Binding a protein surface that mixes charged and oily side chains poses a chemical problem: covering nonpolar groups releases water favorably, while covering a charge is costly unless it gains a partner. The site considered here, on a DUF1330 domain-containing protein from a Burkholderiaceae bacterium, is mostly helical and sets leucines and alanines among arginines, a lysine and several acids.

Target sequence: MPAYLVGTIRITDDSRWQQYVKRVGATFTAQGGKVLFRAVSAAQLNGQAHGDRIVVAEFADLQALKRWHDSAEYQELIALREAGADVVLTAYET

Starting minibinder, 65 residues: SPILKKMGATEEEADALVERLRGMTPKERADAIFDFAKEHGLDSPEKMDEYFLEFFQYIMEKLNQ

All structures and changes in binding described here are computed, not measured. Each step makes one or two substitutions in the running best, which is initially the starting design.

## Step 1: D31Y

Is it true, as a colleague thinks, that the D31Y variant is predicted to bind more poorly than the running best?

Yes, predicted binding is weaker. The substitution replaces a small acid in the binder's third helix with a large aromatic. Neither version can be placed reliably on the target, so contacts cannot explain the loss. The starting design stays.

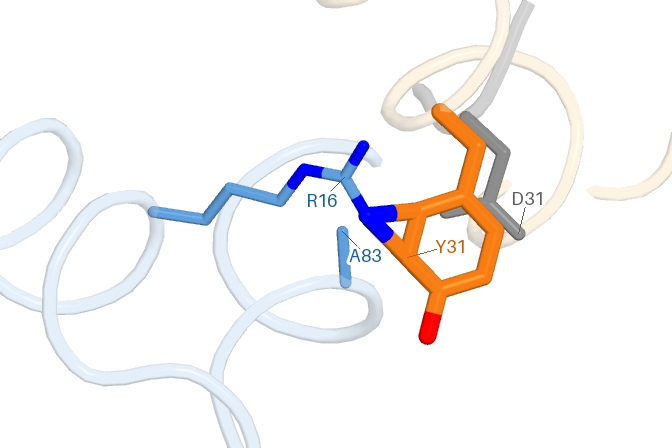
D31Y is shown with target R16 and A83, with the old side chain gray, the new one orange and target residues blue. Each close-up shows one of several predicted models, with close polar atoms joined by dashes; only those that persist from model to model count as bonds in the text.

## Step 2: A30S+F52W

Is predicted binding up, down or flat after A30S+F52W?

Down. The binder gains a hydroxyl at position 30 in its third helix and a larger ring at position 52 in its fourth. With no dependable model of either complex, the cause is unclear, and neither substitution can be singled out. Both are dropped.

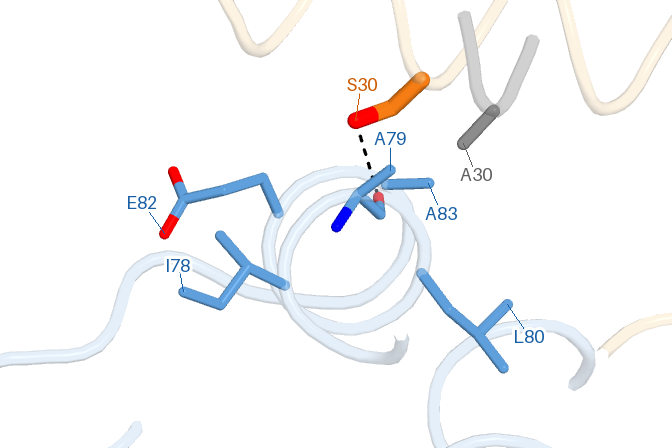
A30S is shown with target I78, A79, L80, E82 and A83.

## Step 3: L53D

Is modelled binding preserved, improved or reduced following L53D?

Roughly preserved. The leucine, in the binder's fourth helix, has no contacts that can be trusted, whereas the aspartate forms salt bridges with target K22 and R23. Their benefit may be offset by the cost of stripping water from the charges. The starting design remains the running best.

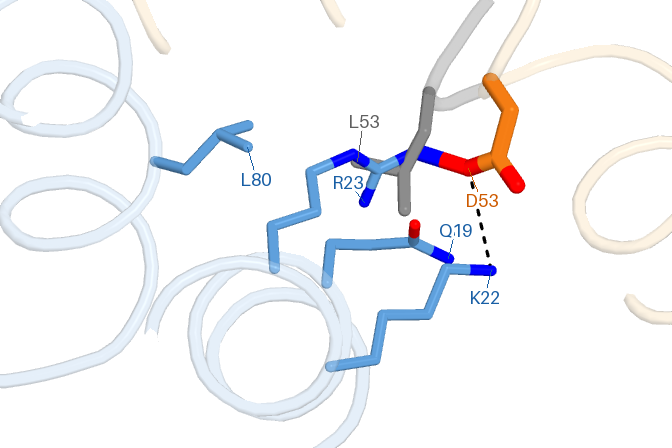
L53D is shown with target Q19, K22, R23 and L80.

## Step 4: F52L

Would F52L be expected to compromise the binder's hold on the target?

Unlikely; the predicted hold stays about the same. Position 52 loses its ring but remains hydrophobic. Neither design settles into a clear binding arrangement, so the tie says little about what a formed interface needs here. F52L is not kept.

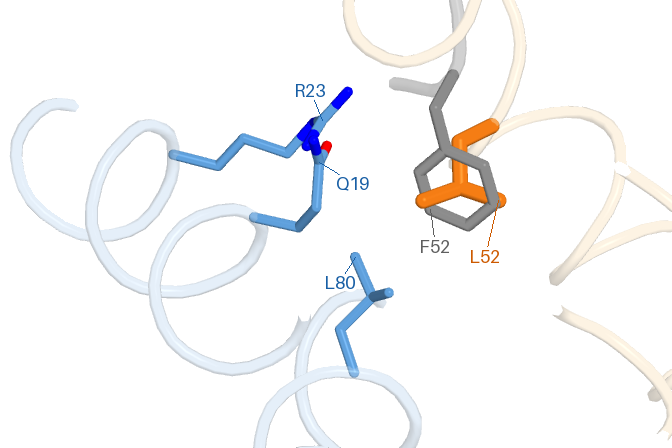
F52L is shown with target Q19, R23 and L80.

## Step 5: L53Y

If L53Y were the only difference from the running best, would predicted binding remain the same?

No, it would increase greatly. The leucine version has no well-defined place on the target, but the tyrosine packs against target R23, L77 and L80. Its broad ring plausibly covers the two leucines while lying along the arginine, and its hydroxyl tolerates polar surroundings. Aspartate at this position offers charge pairing without such cover. L53Y is carried forward.

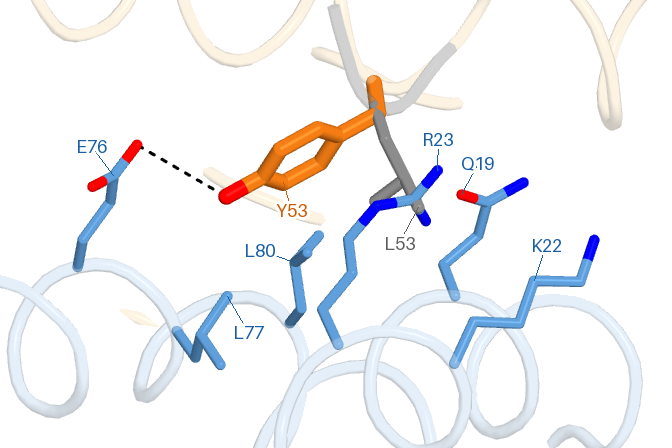
L53Y is shown with target Q19, K22, R23, E76, L77 and L80.

## Step 6: E50M+Y53L

A colleague asks whether E50M+Y53L is predicted to bind more poorly than the running best. What would you say?

Yes, far more poorly. Binder E50, in the fourth helix, has no lasting target contact to lose, but reverting Y53 removes the ring from target R23, L77 and L80. The complex becomes uncertain again. Step 5 suggests that the reversion is enough to explain this, leaving the effect of E50M unknown. The running best keeps E50 and Y53.

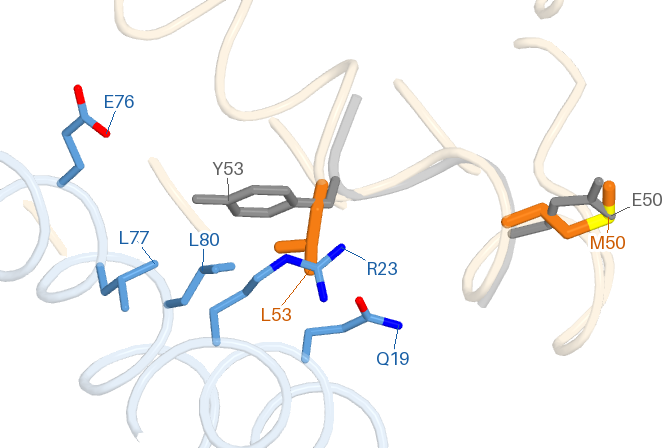
E50M+Y53L is shown with target Q19, R23, E76, L77 and L80.

## Step 7: Q57A

Up, down or flat: where does computed binding go after Q57A?

Down. Binder Q57, in the fourth helix, makes a hydrogen bond to target E76, whereas alanine makes no consistent contact. A methyl group has neither the reach nor the amide to engage that carboxylate, which may explain the loss. Q57 stays.

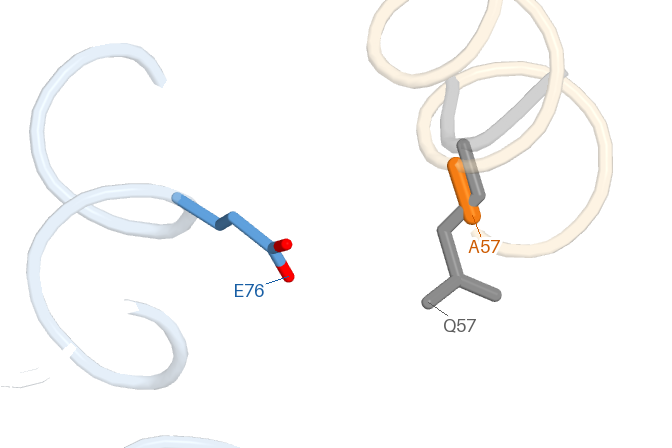
Q57A is shown with target E76.

## Step 8: R29K+D31N

Following R29K+D31N, is predicted binding preserved, improved or reduced?

Improved. Both positions lie in the binder's third helix. Position 29 has no regular contact with the target as either arginine or lysine, while position 31 exchanges a salt bridge to target R16 for a hydrogen bond. A neutral amide may be cheaper to shield from water, especially as binder D35 also offers that arginine a negative charge. Neither substitution is tested alone, so the credit goes to the pair, and both are carried forward.

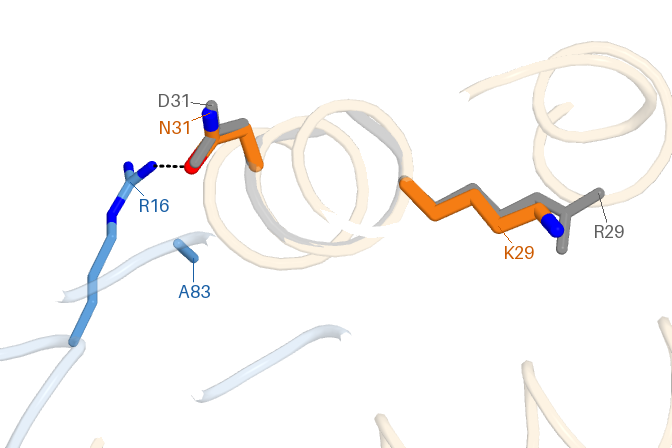
R29K+D31N is shown with target R16 and A83.

## Step 9: D49W

Would D49W likely compromise the binder's modelled hold?

Yes, the modelled hold weakens. Binder D49, in the fourth helix, forms a salt bridge with target K22. Tryptophan instead rests against target Q18 and K22. Laying a large ring on these polar side chains apparently fails to repay the lost charge pair, and D49 stays.

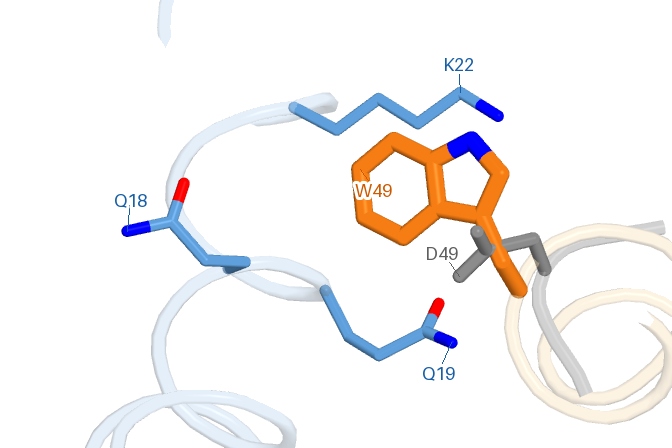
D49W is shown with target Q18, Q19 and K22.

## Step 10: Q57M

With Q57M as the only difference from the running best, would computed binding stay the same?

No, it would decrease. In the current design, binder Q57 only grazes target E76, while methionine packs against it. Closer contact need not help when it puts a nonpolar group beside a carboxylate. Together with Q57A, this suggests that the position benefits from both length and polarity. Q57 is retained.

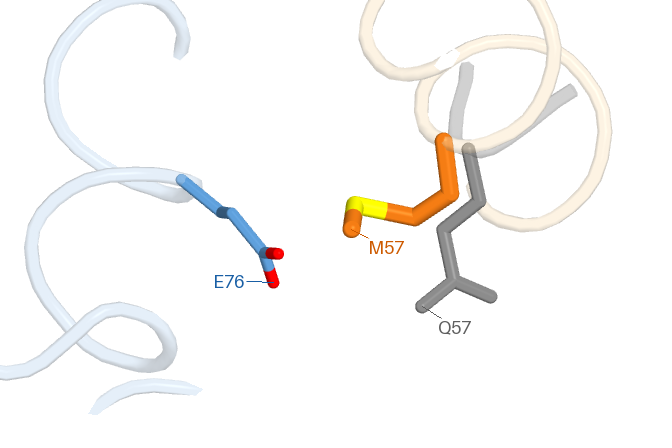
Q57M is shown with target E76.

## Step 11: P26Y+F52K

Two colleagues disagree over whether P26Y+F52K binds more poorly than the running best. What do you expect the prediction to say?

Predicted binding is much poorer. Binder P26, in the third helix, sits against target A79, and binder F52 against target Q19 and L80. The variant has no reliable placement. Tyrosine may be too bulky for the proline's space, and lysine would bring a charge toward the target's leucine, but the two effects cannot be separated. Neither substitution is kept.

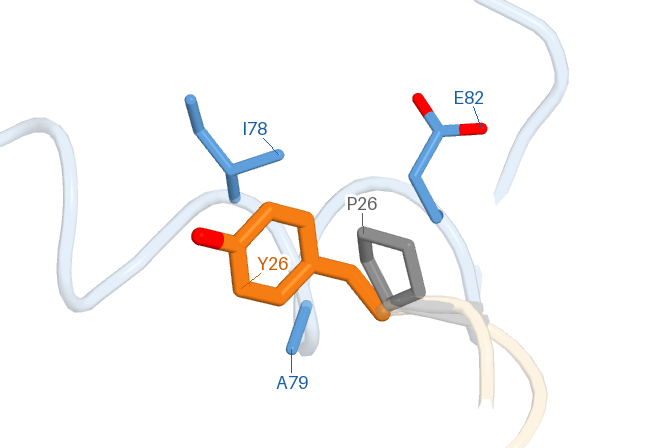
P26Y is shown with target I78, A79 and E82, with the variant laid onto the earlier design's pose.

## Step 12: A30L+F52Y

Does A30L+F52Y send predicted binding up or down, or leave it flat?

Far down. Binder A30 lies against target A79 and L80, and binder F52 against target Q19 and L80. Once both are enlarged, no convincing complex emerges. Leucine could prop the helices apart, and the tyrosine hydroxyl could be buried without a partner. Either or both may be responsible, and the pair is discarded.

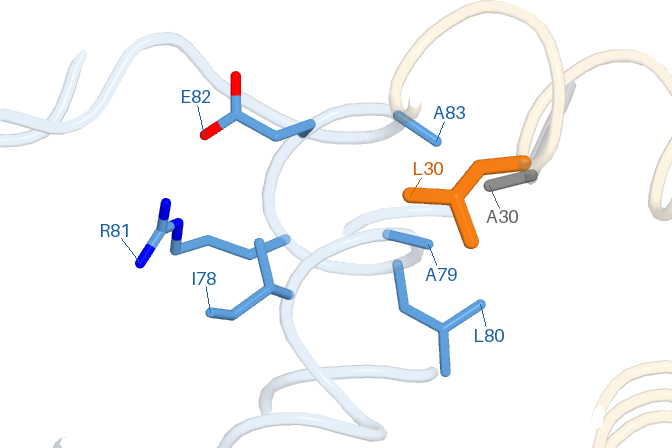
A30L is overlaid on the earlier design's pose, with target residues I78 through A83.

## Step 13: D35I+Q57S

Is computed binding preserved, improved or reduced by D35I+Q57S?

Greatly reduced. Binder D35, in the third helix, forms a salt bridge with target R16, which isoleucine merely brushes. Serine at position 57 also gives up the glutamine's faint contact with target E76. The lost charge pair is a plausible cause, although the other replacements of Q57 suggest that serine could contribute too. The running best is unchanged.

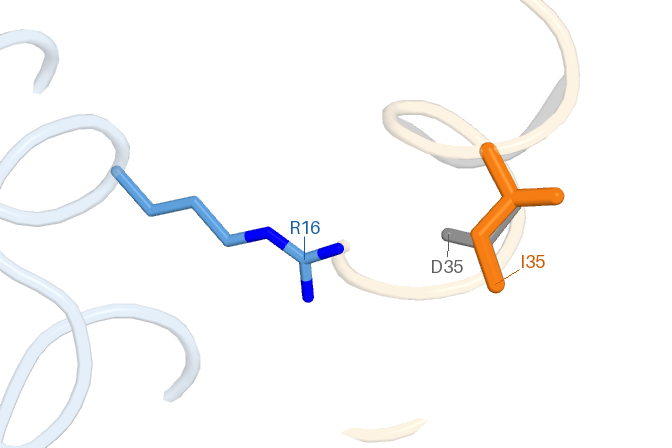
D35I is shown with target R16.

## Step 14: K27E+F52Y

Is K27E+F52Y likely to compromise the predicted hold on the target?

Yes, severely. Binder K27, in the third helix, lies along target E82, so a glutamate there could set two acids against each other. F52Y again adds a hydroxyl to the ring that meets target Q19 and L80. The variant's own contacts are too uncertain to read. Both designs containing F52Y fare badly, which casts suspicion on it without isolating it. Both substitutions are dropped.

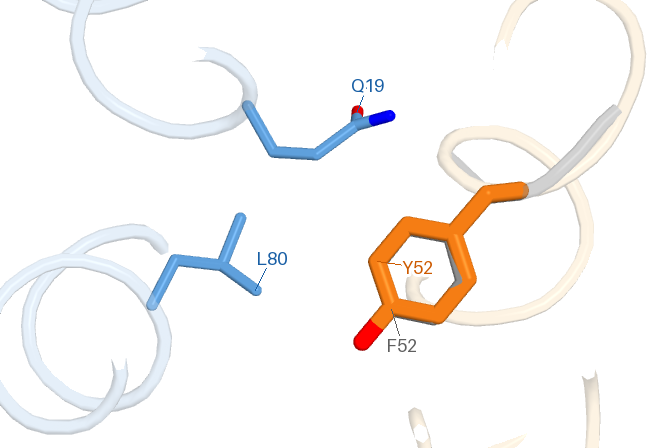
F52Y is overlaid on the earlier design's pose, with target Q19 and L80.

## Step 15: F56V

If F56V were the sole change, would modelled binding remain the same?

No, it would fall sharply. Binder F56, in the fourth helix, covers target A79 and L80, and with valine the binder no longer docks in a well-defined way. The short, branched side chain probably cannot span that nonpolar patch, and it is also less favorable in a helix. F56 stays.

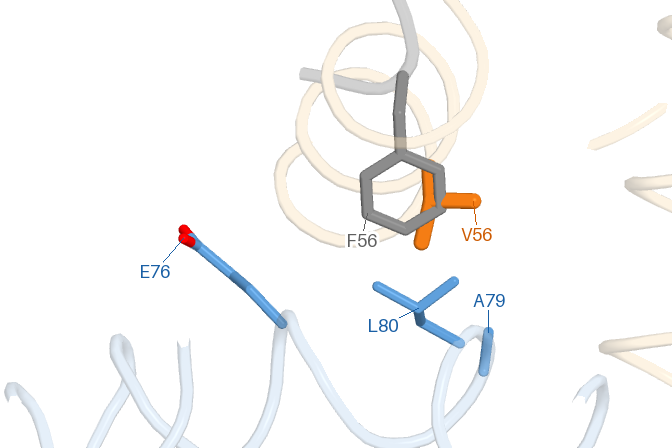
F56V is shown with target E76, A79 and L80.

## Step 16: D35W+M48V

A colleague would value your opinion: is D35W+M48V predicted to bind more poorly than the running best, or at least as well?

Far more poorly. In the running best, binder D35 pairs with target R16, and binder M48, in the fourth helix, makes a backbone hydrogen bond to target Q19. The variant yields no trustworthy complex. Tryptophan cannot supply the salt bridge, echoing step 13, and valine might disturb the helix that positions the hydrogen bond. Their shares of the loss are unknown, and neither is kept.

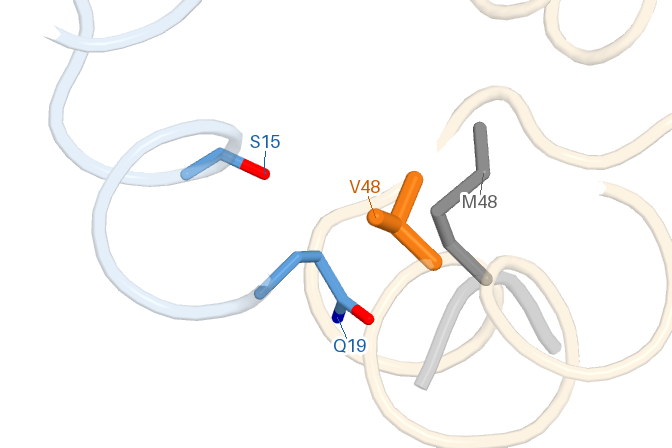
M48V is shown with target S15 and Q19.

## Step 17: A30G

After A30G, is predicted binding up, down or flat?

Up, by a large margin. Binder A30 presses on target A79 and L80, whereas glycine only skims target A79 and A83. The gains appear nearby: binder K27 acquires a hydrogen bond to the backbone of target E82 and a salt bridge with target D86, while binder P26 shifts from target A79 to I78.

Removing one methyl group seems to let the third helix settle into a better position, outweighing glycine's usual cost to helix stability. This fits the losses with serine and leucine here, though each of those comes with a second substitution. A30G is carried forward.

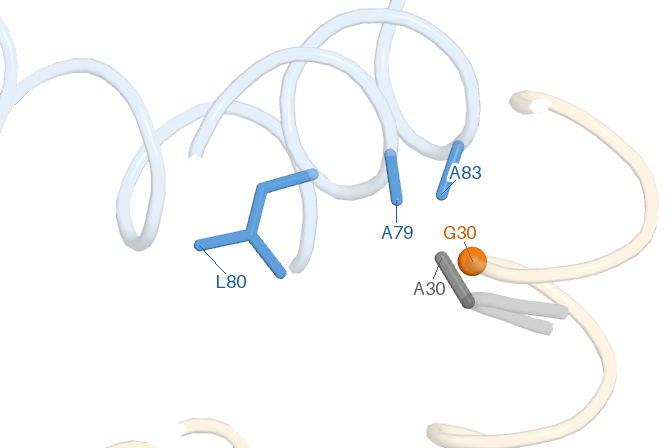
A30G is shown with target A79, L80 and A83.

## Step 18: K27L

Does K27L preserve, improve or reduce modelled binding?

It reduces it greatly. Binder K27 packs against target E82, hydrogen-bonds to that residue's backbone and pairs with target D86 on a strand. Leucine keeps only the packing. The lysine's value therefore appears to lie mainly in its charged tip, and K27 stays.

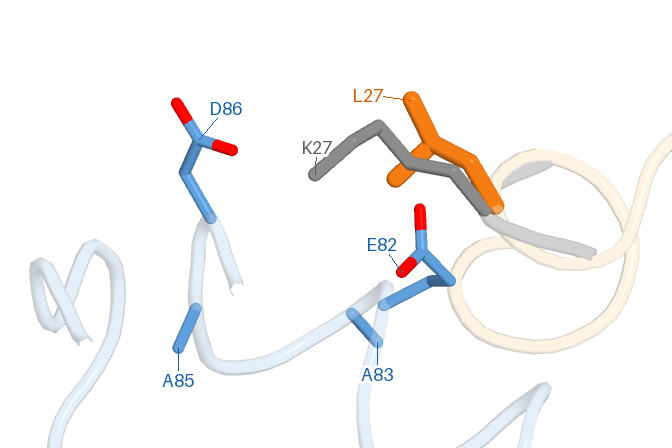
K27L is shown with target E82, A83, A85 and D86.

## Step 19: K27Q+F34D

Would K27Q+F34D be expected to compromise the binder's hold?

Yes, the predicted hold is far weaker. Glutamine lacks the charge that binder K27 offers target D86. Binder F34, in the third helix, lies against target R16, Q19, L80 and A83, and aspartate replaces that broad ring with a small acid beside nonpolar residues. Both changes could hurt, but the variant cannot be positioned with confidence and their effects are not separated. Neither is kept.

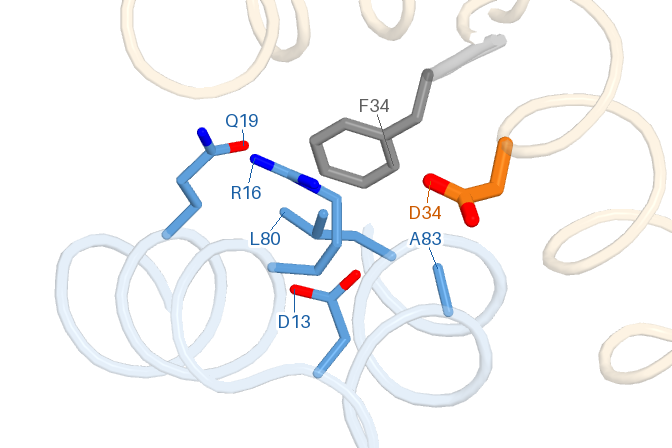
F34D is shown with target D13, R16, Q19, L80 and A83.

## The resulting design

The overall best is the design from step 17, which carries R29K+A30G+D31N+L53Y. It is predicted to bind far better than the starting design, with a confidently modelled interface.

Final sequence: SPILKKMGATEEEADALVERLRGMTPKEKGNAIFDFAKEHGLDSPEKMDEYFYEFFQYIMEKLNQ

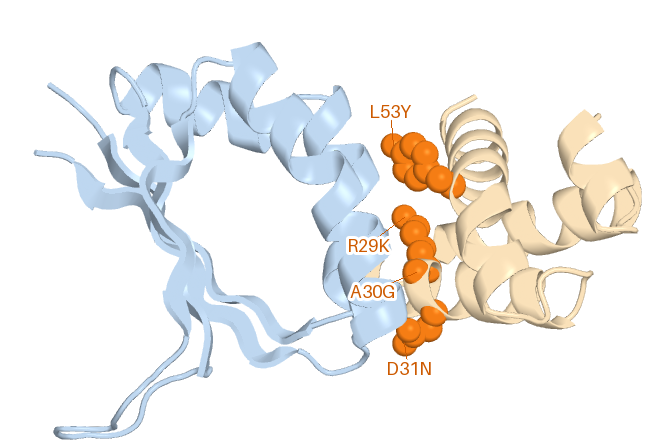
The whole final complex is shown with the target pale blue, the binder pale orange and the side chains that differ from the start as orange spheres.

## What this target wants

The predictions favor an aromatic cluster around target L80, formed by binder F34, F52, Y53 and F56. Single substitutions support tyrosine at 53 and phenylalanine at 56, while the case for F34 and F52 rests on their contacts and on paired changes. Binder P26 extends the packing to target I78 and E82, and the untested binder M60 meets target E76.

Around this cluster, the predictions favor matched polar groups. Binder K27 reaches target D86 and the backbone of target E82, apparently helped by the room that glycine leaves at binder position 30. Binder D35 and N31 engage target R16, although the benefit of N31 is seen only together with R29K. Aspartate at binder position 49 and glutamine at 57 also outperform the replacements tried.

The predictions argue against adding bulk at binder position 30, replacing the rings at 53 or 56 with smaller side chains, and trading the binder's polar contacts for nonpolar packing against the target's charged residues.